Q: The target is a biotin carboxylation domain-containing protein from Adineta.

Target sequence: MFKSVLIANRGEIVIRVARTLRQLGIESIGIYSEADRYSDHVIAVDRAIELKGAPSGEIYLHGDLIIEIAKKEKAEAVFPGYGFLSENADFAQDCESAGLCFIGITSEQI

Starting binder: QNLKKNSKESKKSKAAILLLILLDEAKDSDDLKKIYRAIKEVLKKNGIDVSKFKSPEEVKKAAKKFVDDYLREEGLIENN

Modelled complex:
Amino acid sequence: MFKSVLIANRGEIVIRVARTLRQLGIESIGIYSEADRYSDHVIAVDRAIELKGAPSGEIYLHGDLIIEIAKKEKAEAVFPGYGFLSENADFAQDCESAGLCFIGITSEQI
Amino acid sequence: QNLKKNSKESKKSKAAILLLILLDEAKDSDDLKKIYRAIKEVLKKNGIDVSKFKSPEEVKKAAKKFVDDYLREEGLIENN
Repeated sequence: MFKSVLIANRGEIVIRVARTLRQLGIESIGIYSEADRYSDHVIAVDRAIELKGAPSGEIYLHGDLIIEIAKKEKAEAVFPGYGFLSENADFAQDCESAGLCFIGITSEQI
Repeated sequence: QNLKKNSKESKKSKAAILLLILLDEAKDSDDLKKIYRAIKEVLKKNGIDVSKFKSPEEVKKAAKKFVDDYLREEGLIENN
């Protein structure tokens, strides 16, 4: 069982996944742009990390930053949710190459 | 040997997480057909014969059983 999972998304999907991870005894690590600082998903996760170094509208698409933080926070897996990087094969490969398990929902990543 | 074992454990852990998320989405979704299709795909990739399921309830029951069996194997719930 994973000890911690980074949720590379925002909004309601993060809240649902954080709830699921809590049921399994897995720590949830969330990310957020400055614009989302007061969003409900930031409160719903066990730990929330503000990502900087890109425009707020691009934070959830910034795969290199997301992987950097996932490694720094010692996440074992990345859950991309829907949209954003969820169907990005290069990002999925980059996660695996960095030692992070990519938990994708699409049939290609299942 | 350890890499191979970790890969198998990761596959089952992924499946359990995905099934729980999809089961939770099924409670509130307007597109249940898509969700049950996704559940069947996860089960199929993990060795479950999904061709014999005749109803959404059978799909849901199989997903819950897979998750419960996995959690018992991991010692996260009891065998009763």

A: All structures and binding changes here are computational predictions, unconfirmed by measurement.

Q: What do the binder substitutions S13A, L18Y and K45Q do?

A: The modelled interface deteriorates. Y18 keeps target I105 but trades I103 for F79, and A13 only grazes target F2. Q45 loses lysine's backbone hydrogen bond and packing with target I110, which binder V42 also leaves. Loosening that hold may explain the decline.

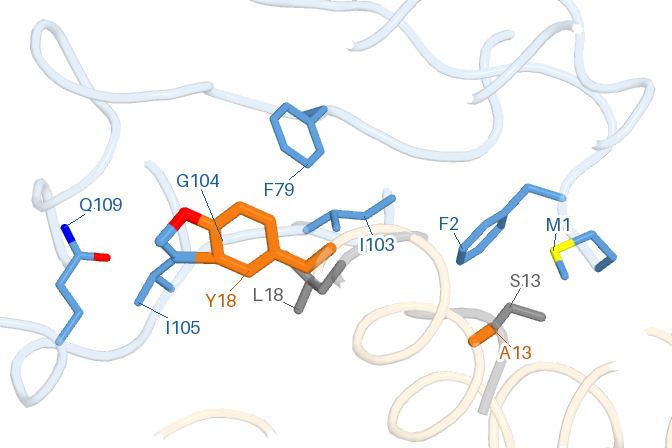
L18Y and S13A near target F2, F79 and I105, with old side chains gray, new ones orange and target residues blue. These views use one predicted model apiece and draw its polar contacts as dashes; the discussion ignores those that don't recur across predictions.

Q: What about L20F with E25R?

A: This design is predicted to bind far worse, and cannot be placed reliably. L20 lay against target T20 and L24, while E25 hydrogen-bonded to target Y82. Phenylalanine might crowd its site, or arginine might repel target R16.

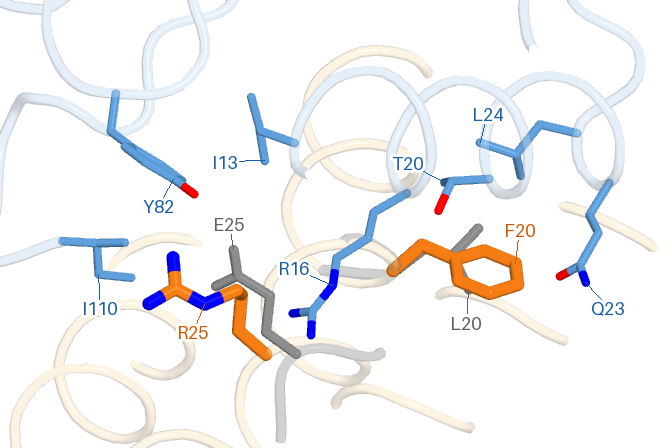
L20F and E25R with target R16, T20, L24 and Y82.

Q: And L18V, I21V and K45M?

A: The modelled interaction gets much weaker, leaving no trustworthy arrangement. The valines shorten side chains that covered target V17, F79, I103 and I105, and methionine cannot supply lysine's hydrogen bond to target I110. These losses plausibly add up.

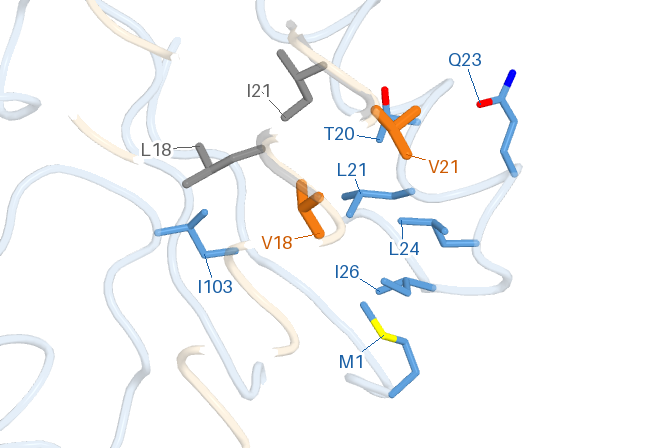
L18V and I21V with target T20, L21 and I103.

Q: How do I17L, L18S, K45R and Y70L fare?

A: They are expected to reduce affinity. L17 keeps target L21 but loses F2 and I26, and L70 scarcely reaches target M1. S18 exchanges nonpolar packing for a hydrogen bond to the target G104 backbone. R45 preserves lysine's contacts, so lost packing elsewhere is the likelier cause.

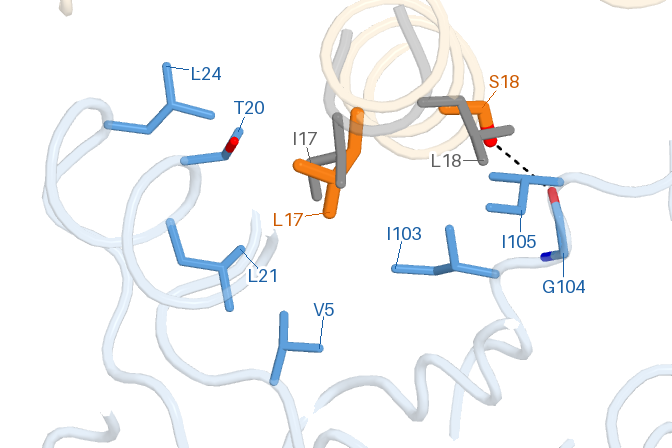
I17L and L18S beside target L21, I103 and G104.

Q: What happens with L18N, E25M, D28Y and V42Y?

A: The modelled interface deteriorates sharply, and the binder's position becomes uncertain. The substitutions remove the acids that bonded to target Y82 and R16, make polar a residue that met target I103 and I105, and enlarge one beside target I110. Any could contribute.

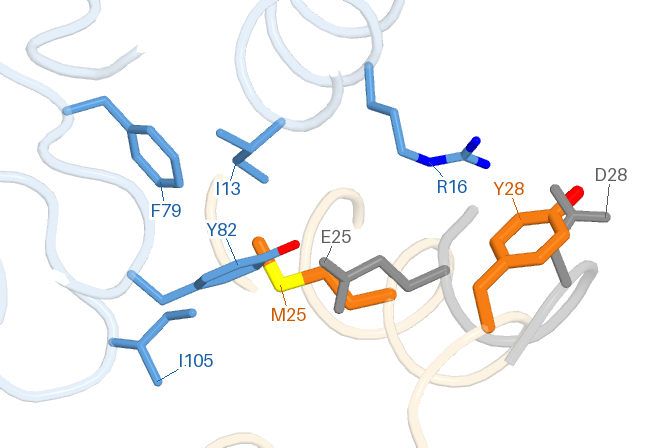
E25M and D28Y near target I13, R16 and Y82.

Q: And S13D with I21K?

A: These are expected to reduce affinity greatly, and no dependable complex emerges. S13 rested on target F2, and I21 on target V17, T20 and F79. Burying charges against such largely nonpolar surfaces is probably costly.

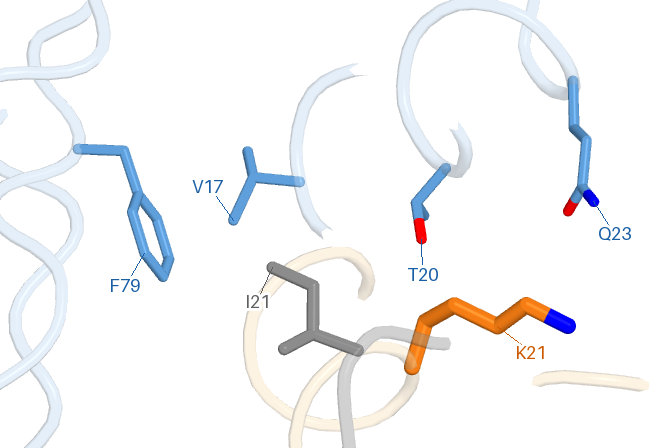
I21K with target V17, T20 and F79.

Q: What do S10I, L18A and D28Y give?

A: The modelled interface improves, so this replaces the starting binder as the working design. I10 settles against target F2, which serine only brushed. Y28 lies against target R16 in place of a salt bridge, and binder D24 switches its own bridge from target R16 to R19. A18 largely withdraws from target I103 and I105. The new packing may outweigh the losses, though no single substitution can be credited.

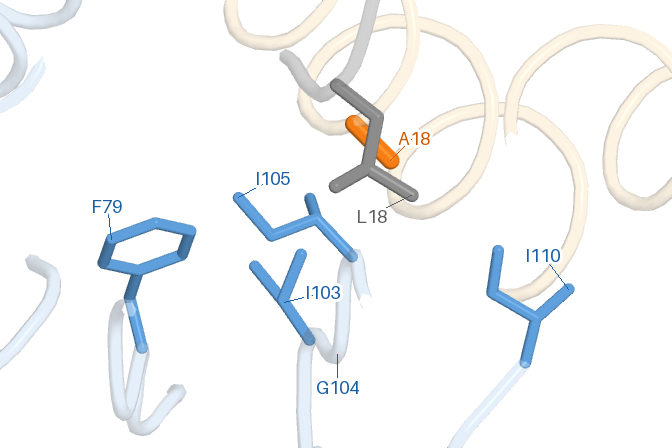
L18A beside target I103, G104 and I105.

Q: How about S13A, L20A and Y70F on that background?

A: Predicted binding is about the same, so they are not kept. A13 still meets target F2, and F70 target M1. A20 nearly loses target T20 and L24, suggesting that leucine's bulk is dispensable.

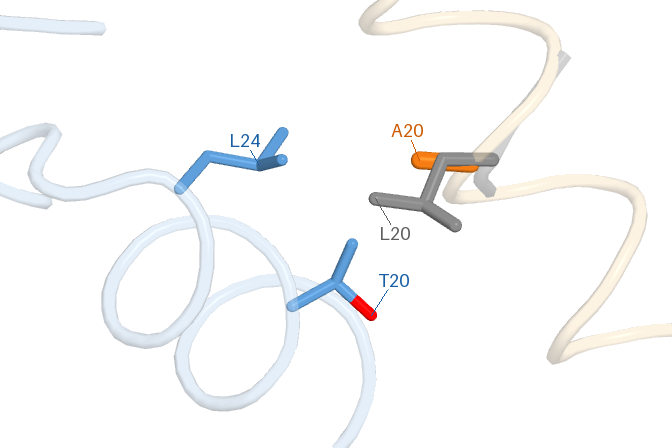
L20A beside target T20 and L24.

Q: And I17V with D24N?

A: The modelled interaction holds steady, and the working design stands. Binder V17 loses target I26 but retains F2 and I103. N24 replaces the salt bridge to target R19 with a hydrogen bond to target T20, perhaps a fair exchange.

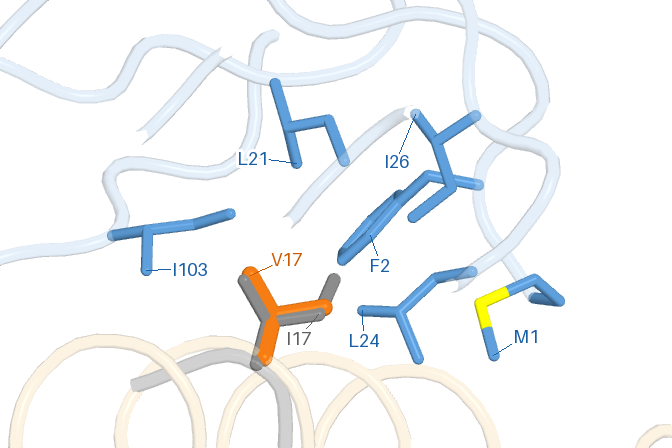
I17V among target F2, I26 and I103.

Q: What if S13A, I17V, L20A and K45Q come together?

A: The design is predicted to bind better and becomes the working design. A13 keeps target F2, binder V17 adds target M1, A20 retains target L24, and Q45 preserves the hydrogen bond to target I110. Binder L76 also reaches target M1, and I21 target I105. Smaller side chains may let the first helix seat differently, but each substitution appeared earlier without a gain, so context seems to matter.

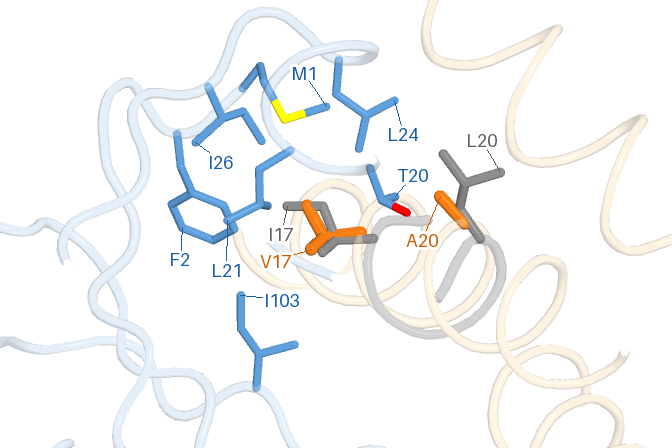
I17V and L20A with target M1, F2, L24 and I103.

Q: What comes of A20V, V42F and Y70M?

A: Expected affinity hardly changes, and none is carried forward. V20 adds target T20 and F42 adds target I105, while M70 loses tyrosine's hydrogen bond to the target M1 backbone. Gains and losses may cancel.

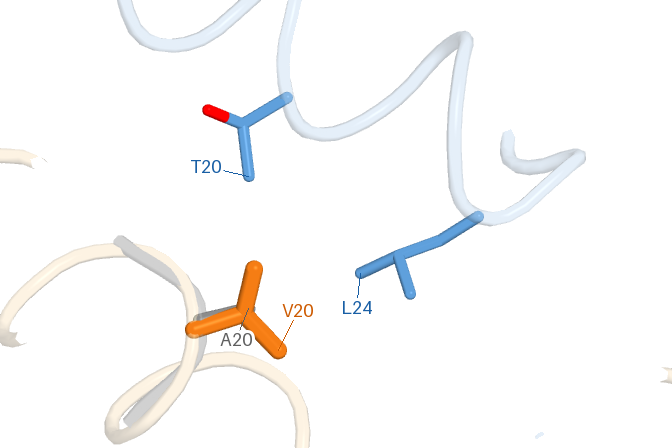
A20V beside target T20 and L24.

Q: And N2K, A13S, D24E and L43I?

A: The modelled interaction gets weaker. Binder positions 2 and 43 make no lasting target contact before or after, and S13 still touches target F2. E24 keeps its charge yet loses the salt bridge to target R19, and binder Y28 loses its hydrogen bond there too. The longer acid may fit that arrangement poorly.

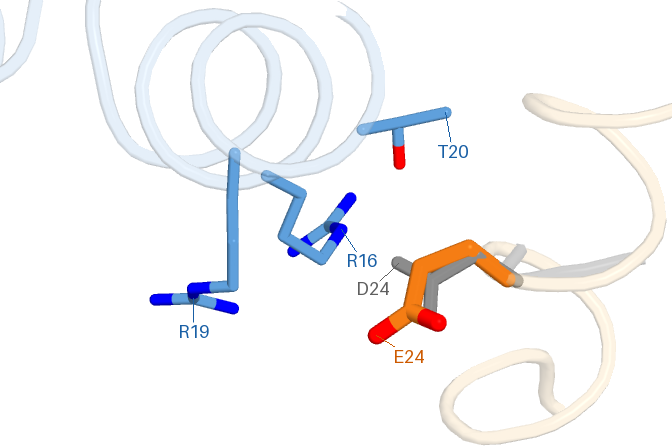
D24E near target R16, R19 and T20.

Q: What about K14L, I21E, Y28D and V42I?

A: This design is predicted to bind far worse, and it sits differently. L14 gives up lysine's salt bridge to target E96 and backbone hydrogen bond to target F102, landing on target V17 and F79. E21 leaves that nonpolar patch to pair with target R16, close to the like charge of target E12. D28 disengages, and I42 shifts from target I110 to I105. Removing a polar anchor while charging a nonpolar one probably drives the rearrangement.

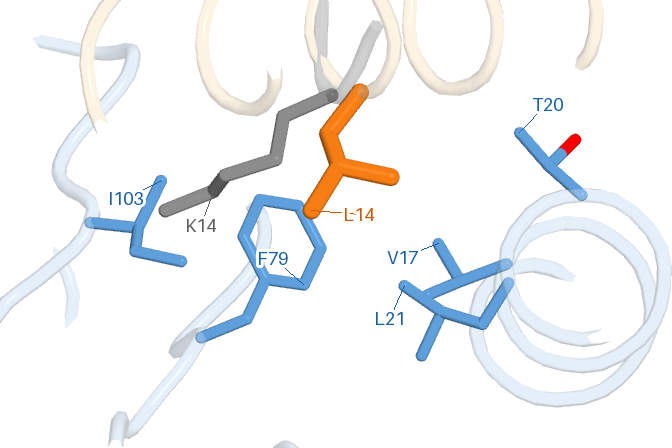
K14L near target V17 and F79, with the old binder laid onto the new pose.

Q: How do K14M, A18I and D24Q compare?

A: The modelled interface deteriorates. M14 keeps nonpolar contact but loses the bonds to target E96 and F102, and Q24 loses the bridge to target R19. Binder E25 and Y28 also lose hydrogen bonds. I18 gains packing against target I103 and I105, apparently too little to compensate.

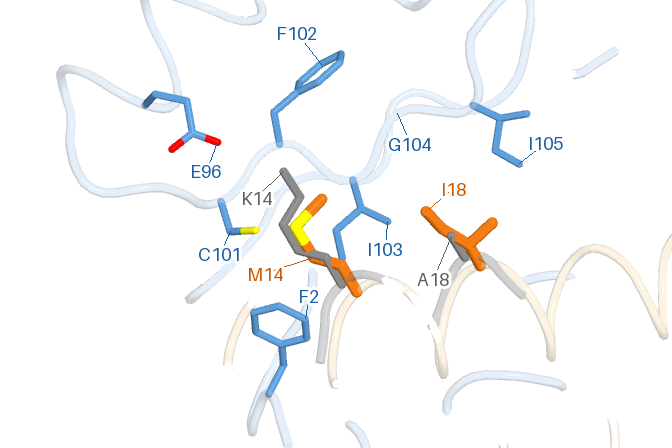
K14M and A18I with target E96, F102, I103 and I105.

Q: And K5M with A38M?

A: The pair is expected to enhance affinity and joins the working design. M5, in a loop where lysine made no stable contact, lies against target M1 and F2. M38, in the second helix, only skims target Y82, I105 and I110. The contacts point toward M5, although neither substitution is tested alone.

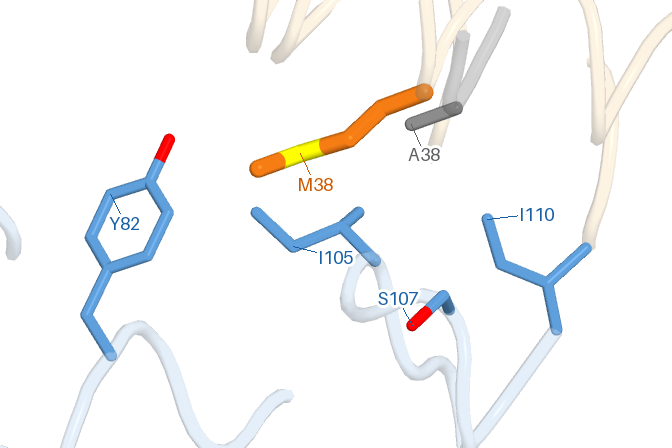
A38M near target Y82, I105 and I110.

Q: What follows from A20I, Y28D and V42I?

A: The design is predicted to bind worse. I20 reaches only target L24, as alanine did. D28 forfeits tyrosine's packing with target R16 and hydrogen bond to target R19, without restoring its original salt bridge. I42 and binder E41 both leave target I110. Losses at either site could be responsible.

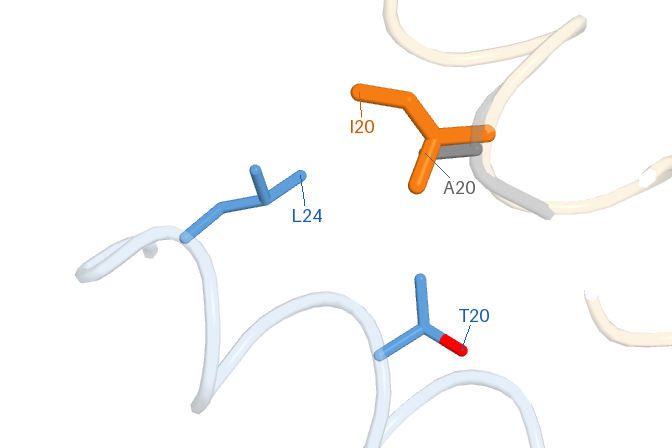
A20I beside target T20 and L24.

Q: And D24N, E41A and V67I?

A: The modelled interaction is essentially unchanged, so the working design stays. N24 loses the bridge to target R19, binder Y28 loses its hydrogen bond there, and A41 hardly reaches target I110. Binder position 67 remains without steady contact. The contacts do not explain why these losses are tolerated.

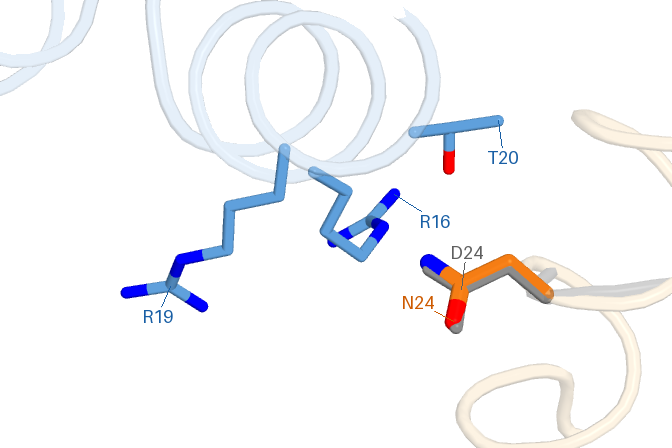
D24N near target R16, R19 and T20.

Q: Which design comes out best overall?

A: The one carrying K5M, S10I, S13A, I17V, L18A, L20A, D28Y, A38M and K45Q. It is predicted to bind far better than the starting binder, with a confidently modelled interface.

Its sequence: QNLKMNSKEIKKAKAAVALAILLDEAKYSDDLKKIYRMIKEVLKQNGIDVSKFKSPEEVKKAAKKFVDDYLREEGLIENN

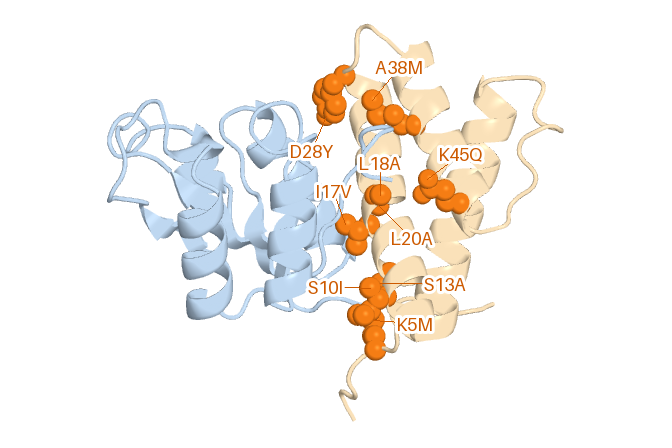
The whole final complex, with the target pale blue, the binder pale orange and side chains that differ from the start as orange spheres.

Q: What does this target want from a binder?

A: The predictions favor a first helix with a compact nonpolar face and well-placed polar anchors, though grouped substitutions make each assignment tentative. Binder I21 covers target V17 and F79, while binder M5, I10, A13 and V17 gather around target M1, F2, C101 and I103. Alanine suffices at binder positions 18 and 20.

Among polar contacts, they favor binder K14 for target E96 and F102, E25 for target R16 and Y82, and Y28 for target R16 and R19. Binder position 24 suits a short aspartate or asparagine. From the other helices, V42 and Q45 hold target I110, and Y70 and E74 hold target M1.

The predictions argue against charge at binder position 21, nonpolar replacements for K14, arginine or methionine at 25, the longer glutamate or glutamine at 24, and a return to aspartate at 28.